# Minibinder variants against ribosomal protein S18-alanine N-acetyltransferase

The target is ribosomal protein S18-alanine N-acetyltransferase from Candidatus Colimorpha enterica.

Target sequence: MERRADGITVVPLEHSRIGEIAAIEALCFSDPWSEASFFSAAENGMYSFYAAIDPVTGRVCGYGGMFTVCDSAEIATVAVLPEYRGRGIGLMIMNFLITDAEKRGAEAVHLEVRESNLPAIALYEKCGFTKDGRRKGYYRFPKEDAVLMTKHMTSLPL

Starting binder sequence: MPTVKEVFREYSLDLIQAMRHGEPESAVRERFLEKYRDFIEDVLSSGDEDLQRELRRYLAALQ

All structures and binding effects described here come from computation rather than measurement.

## 1. R9->A, I16->M, Q17->T

With R9->A, I16->M and Q17->T in binder helix 1, predicted affinity falls far below that of the baseline, the best design so far. A9 loses contact with target H110, and T17 hydrogen-bonds to target Y138 but gives up glutamine's backbone bonds there. M16 additionally reaches target Y47 and F67. Binder E10 also loses its salt bridge to target R135. The losses plausibly outweigh the gains, and the starting design remains the baseline.

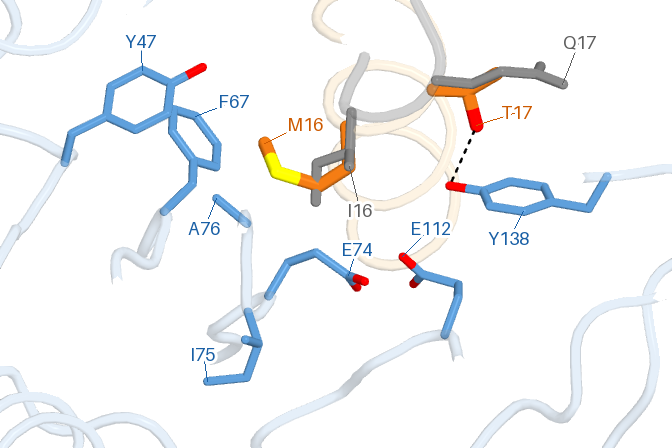
I16->M and Q17->T near target Y47, F67, E74 and Y138, with old side chains gray, new ones orange and target residues blue. In every panel, a dashed line is a polar contact in that particular model; the discussion ignores those that don't recur across predictions.

## 2. E10->D, S12->F

The grip of the E10->D, S12->F mutant on the target is predicted to tighten. In helix 1, the shorter D10 preserves the salt bridge to target R135. S12 lay against target F67 and E74, whereas F12 meets F67 and V69, a hydrophobic patch that should suit an aromatic ring. Binder R9 also gains hydrogen bonds to target T150 and the M149 backbone. Both replacements enter the baseline.

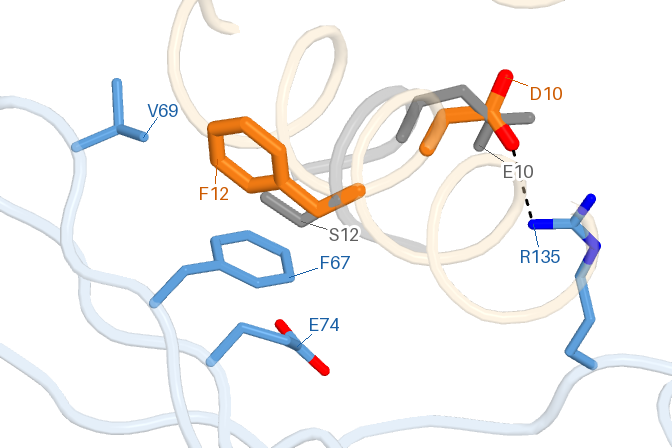
S12->F and E10->D with target F67, V69, E74 and R135.

## 3. L13->F, Y58->F

For predicted binding, L13->F with Y58->F is very harmful. In helix 1, F13 keeps leucine's contacts with target E112, R135, Y138 and L148. In helix 3, F58 stays against target C70 and adds V69, but lacks the hydroxyl to hydrogen-bond with target S72. That loss or crowding at position 13 could contribute, and the pair is discarded.

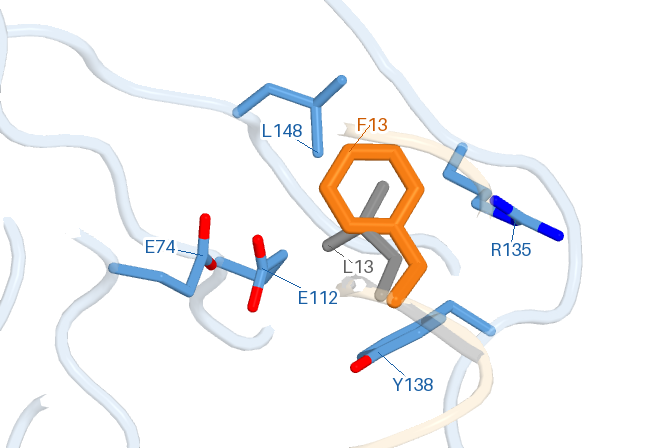
L13->F among target E112, R135, Y138 and L148.

## 4. I16->V, Q17->A, L44->F

Combining I16->V, Q17->A and L44->F gives a tighter predicted binder than the baseline. V16 retains contact with target F67, E74 and A76, while A17 still rests on target Y138 without glutamine's hydrogen bond. Binder position 44, in helix 2, has no persistent target contact before or after. The contacts do not explain the gain, and all three replacements are carried forward.

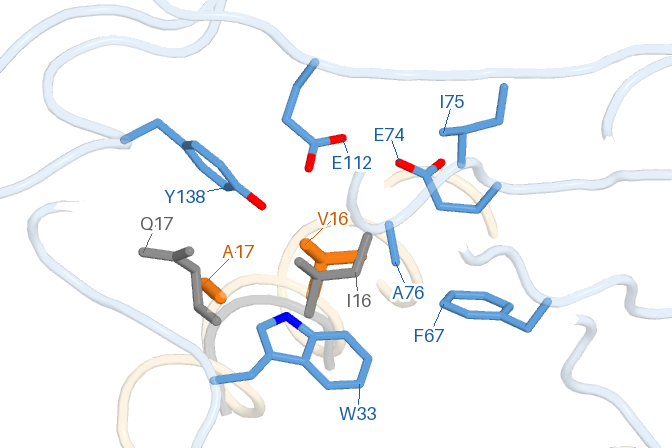
I16->V and Q17->A beside target F67, E74, A76 and Y138.

## 5. L13->W, D14->S, R20->K

Under L13->W, D14->S and R20->K, all in helix 1, computed affinity is greatly diminished. W13 gains a hydrogen bond to target E112 but no longer nestles against Y138. S14 loses a marginal contact with target R135. K20 stays beside target D31 and W33, without arginine's salt bridge to target E25 or its bond to the D31 backbone. Bulk at position 13 and lost polar contacts are both possible causes. None is kept.

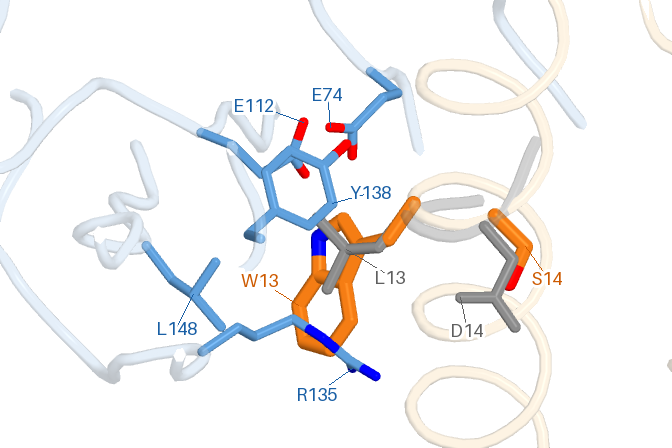
L13->W and D14->S near target E112, R135, Y138 and L148.

## 6. E25->V

The modelled grip of the E25->V mutant neither tightens nor loosens appreciably. Binder E25, in helix 2, only grazes target N44, and valine makes no lasting contact. The position appears peripheral, and the baseline stands.

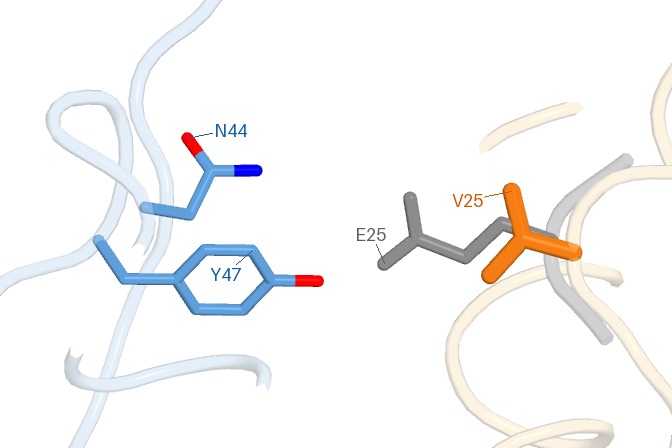
Binder E25->V near target N44 and Y47.

## 7. L13->F

On its own, L13->F is harmful to predicted binding. The ring keeps contact with target E112 and L148 and the backbone hydrogen bond to Y138, but trades side-chain packing against Y138 for contact with target E74. A rigid aromatic group seems to fit this site less well than a branched aliphatic one, so leucine stays.

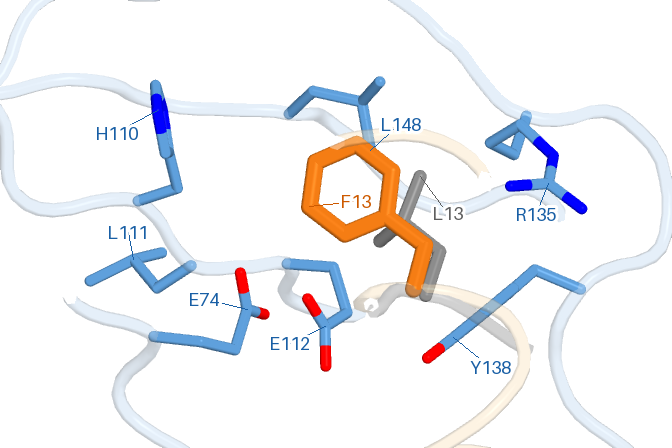
L13->F with target E74, E112, Y138 and L148.

## 8. F12->M, V16->K, A17->K

The mutant carrying F12->M, V16->K and A17->K is predicted to bind far more loosely than the baseline. M12 extends from target F67 and V69 to S72 and E74. K16 adds salt bridges to target E74 and E112 and a hydrogen bond to the I75 backbone, while K17 touches target Y138 as alanine did. These apparently favorable contacts leave the decline unexplained, and the set is dropped.

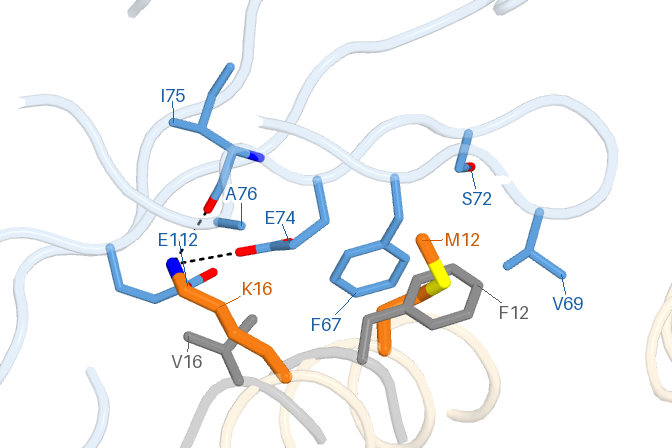
V16->K and F12->M facing target F67, V69, E74, I75 and E112.

## 9. L15->Y, R57->K, Y58->Q

With L15->Y, R57->K and Y58->Q, expected affinity drops sharply. Y15, in helix 1, keeps target F67 and gains a hydrogen bond to Y47. In helix 3, K57 and Q58 still touch target C70, but the salt bridge from position 57 to target D71 and the bond from position 58 to its backbone both disappear. A weakened hold on this loop may be responsible. The baseline is unchanged.

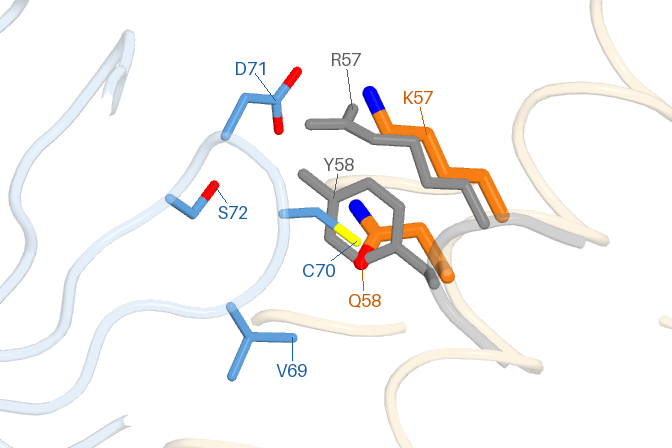
Y58->Q and R57->K beside target V69, C70, D71 and S72.

## 10. L13->K, R20->K, R57->D

The predicted grip of the L13->K, R20->K, R57->D mutant loosens. K13 loses target Y138 and L148 and brings a positive charge close to target R135. K20 exchanges a salt bridge with target E25 for one with D31. D57 abandons target C70 and D71, as might be expected of an acid replacing a base near aspartate. Charge mismatch at positions 13 and 57 is a reasonable explanation, and nothing is retained.

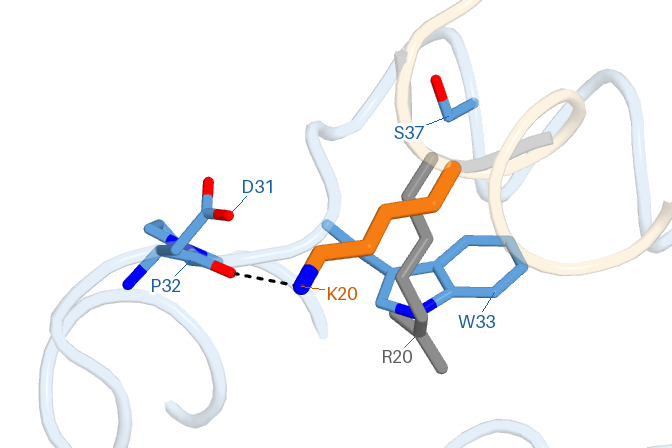
R20->K near target D31, P32, W33 and S37, with the old binder laid onto the new pose.

## 11. V16->I, Y58->S

For modelled binding, V16->I with Y58->S is strongly detrimental. I16 keeps valine's contacts and adds target E112. S58 merely brushes target V69 and C70, where tyrosine lay against C70 and hydrogen-bonded to the D71 backbone. Losing the large helix 3 side chain is a likely cause, though an effect of isoleucine cannot be excluded. Neither replacement is adopted.

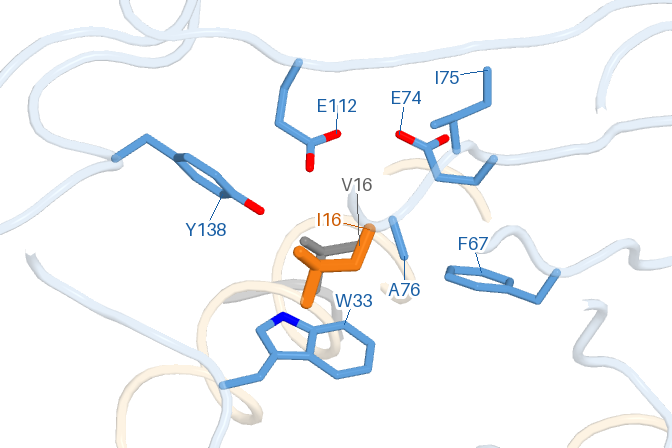
V16->I with target F67, E74, A76 and E112.

## 12. R9->N, L13->M, R57->V

Together, R9->N, L13->M and R57->V yield a much looser predicted binder than the baseline. N9 still touches target H110 but loses L148, the salt bridge to D132 and the hydrogen bond to T150. V57 keeps target C70 without the salt bridge to D71, while M13 preserves leucine's contacts and adds target R135. Removal of the long, charged arginines may account for the decline, and the mutant is set aside.

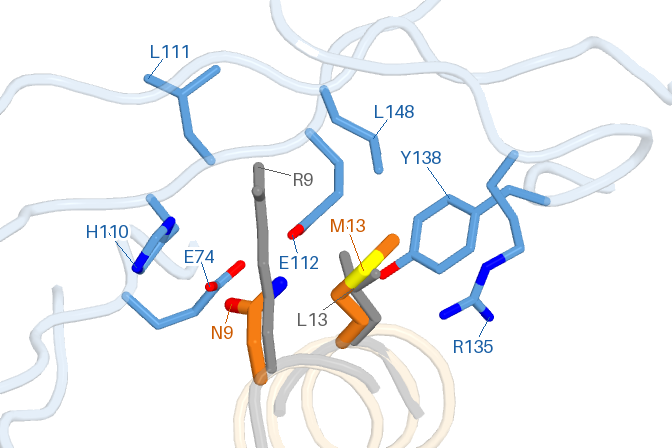
L13->M and R9->N near target H110, E112, R135, Y138 and L148.

## 13. M19->H, R20->F

With M19->H and R20->F in helix 1, predicted affinity is essentially retained. H19 stays against target W33 and adds a hydrogen bond to Y47. F20 forfeits arginine's bonds to target E25 and D31 but lies against W33 and Y139. The new contacts may offset the lost ones. The baseline keeps M19 and R20.

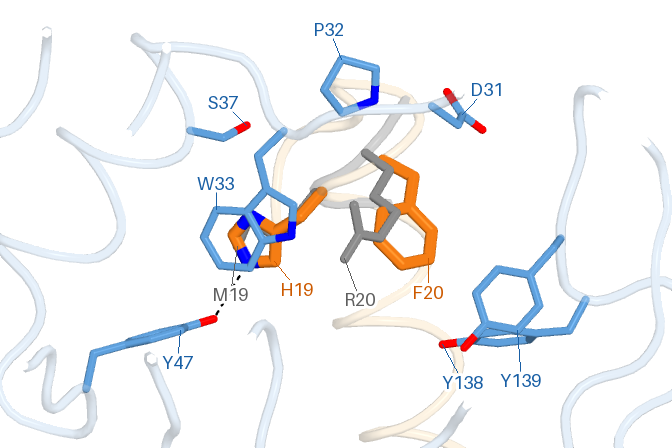
R20->F and M19->H around target D31, W33, Y47 and Y139.

## 14. L15->N, V16->L, R20->E

The grip of the L15->N, V16->L, R20->E mutant is computed to loosen greatly. N15 loses target F67 and only skims Y47, while L16 meets the same residues as valine. E20 gives up arginine's contacts with target E25, D31 and W33 and places a negative charge near D31. Repulsion and reduced hydrophobic contact probably contribute, and the set is not kept.

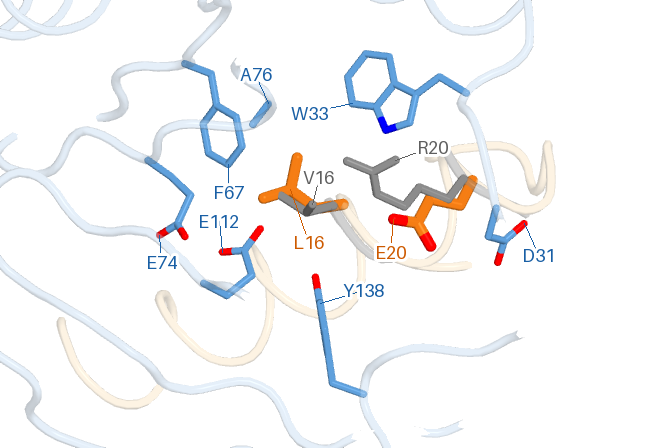
V16->L and R20->E with target D31, W33, F67, E74 and A76.

## 15. V16->K

For predicted binding, V16->K alone is beneficial. Lysine preserves contact with target F67, E74 and A76, and its amine forms salt bridges to E74 and E112 and a hydrogen bond to the I75 backbone. Its long chain seems suited to passing a nonpolar surface and ending among acids. The decline in mutant 8 therefore probably involves the accompanying replacements. K16 enters the baseline.

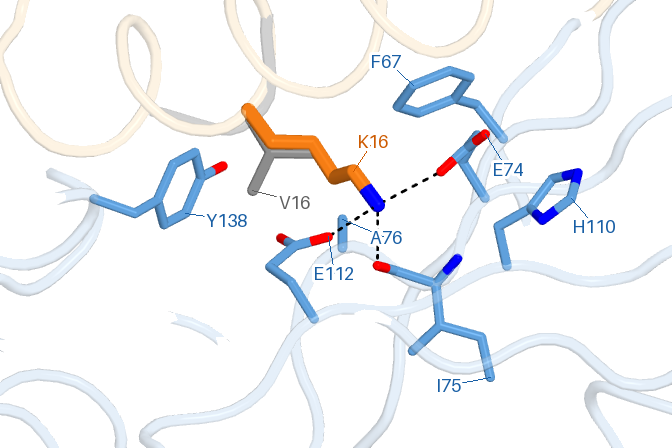
V16->K among target F67, E74, I75, A76 and E112.

## 16. L13->I

The L13->I mutant is predicted to bind about as tightly as the baseline. Isoleucine loses contact with target R135 but keeps E112, Y138 and L148, including the backbone bond to Y138. The site appears to accept either branched side chain of this size, and leucine remains.

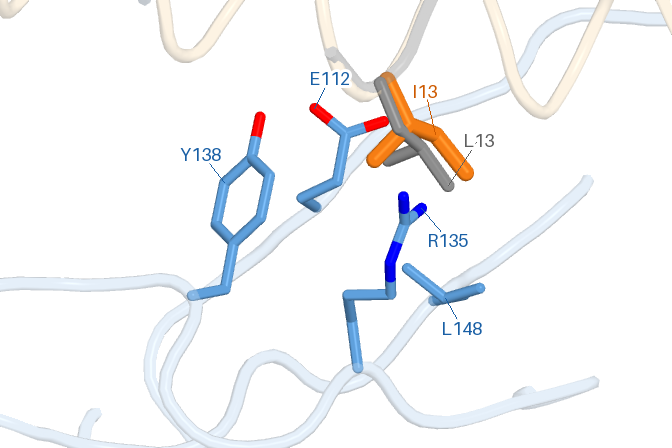
L13->I with target E112, R135, Y138 and L148.

## 17. L13->I, K16->V

With L13->I and K16->V, expected affinity stays near the baseline. I13 behaves as in mutant 16. V16 loses lysine's bonds to target E74, E112 and I75, while binder L15 regains contact with target F67. That recovery may compensate, but the result suggests that lysine's advantage is modest or depends on context. The baseline stands.

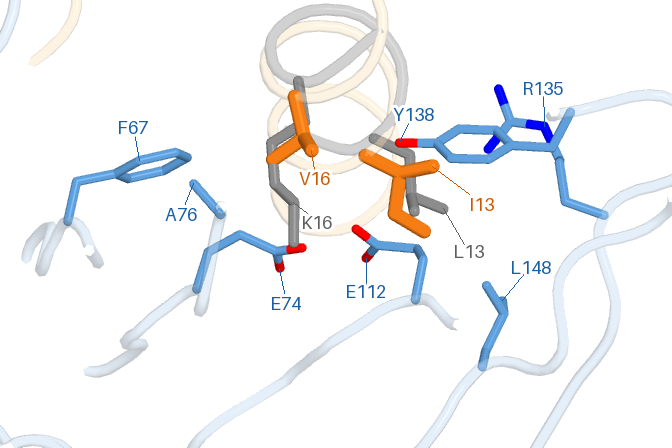
K16->V and L13->I near target F67, E74, E112, Y138 and L148.

## 18. F12->S

The predicted grip of the F12->S mutant loosens. Serine still touches target F67 and E74 but cannot reach V69. This isolated reversal supports a contribution from the ring to the gain in mutant 2, probably through covering the hydrophobic patch. F12 is kept.

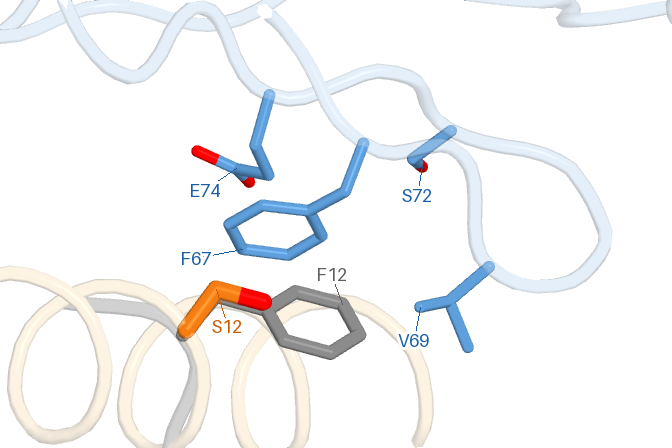
F12->S beside target F67, V69, S72 and E74.

## Final design and target preferences

The best design is mutant 15, which differs from the start by E10->D, S12->F, I16->K, Q17->A and L44->F. It is predicted to bind far better than the start, with a confidently modelled interface.

Final binder sequence: MPTVKEVFRDYFLDLKAAMRHGEPESAVRERFLEKYRDFIEDVFSSGDEDLQRELRRYLAALQ

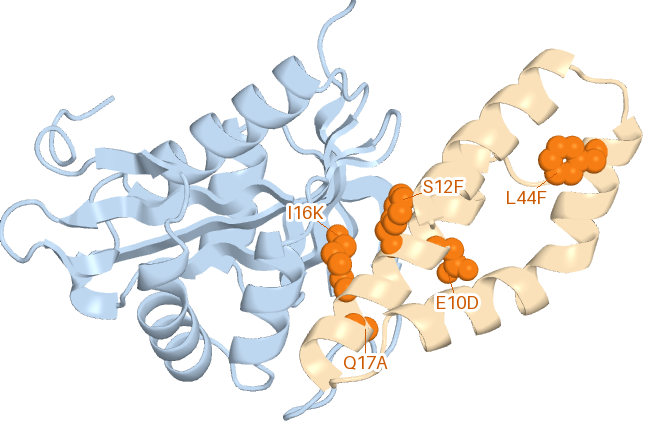
The whole final complex, with the target pale blue, the binder pale orange and side chains that differ from the start as orange spheres.

The predictions favor an interface carried by binder helix 1. Single replacements support an aromatic ring at position 12 against target F67 and V69, and leucine or isoleucine at position 13 between target E112, Y138 and L148. At position 16 they favor lysine reaching target E74 and E112, although valine is comparable alongside I13.

Evidence from combined replacements is less direct. It favors an acid at position 10 beside target R135, R9 toward target D132 and T150, and R57 and Y58 in helix 3 against the target's C70 and D71 loop. Alanine suffices at position 17. Position 20, by target W33, accepts arginine, or phenylalanine when paired with H19.

The predictions disfavor serine at position 12 and phenylalanine at position 13. Less certainly, they argue against shortening residues 9, 57 or 58, placing a positive charge at position 13 near target R135, or placing acids opposite target D31 and D71.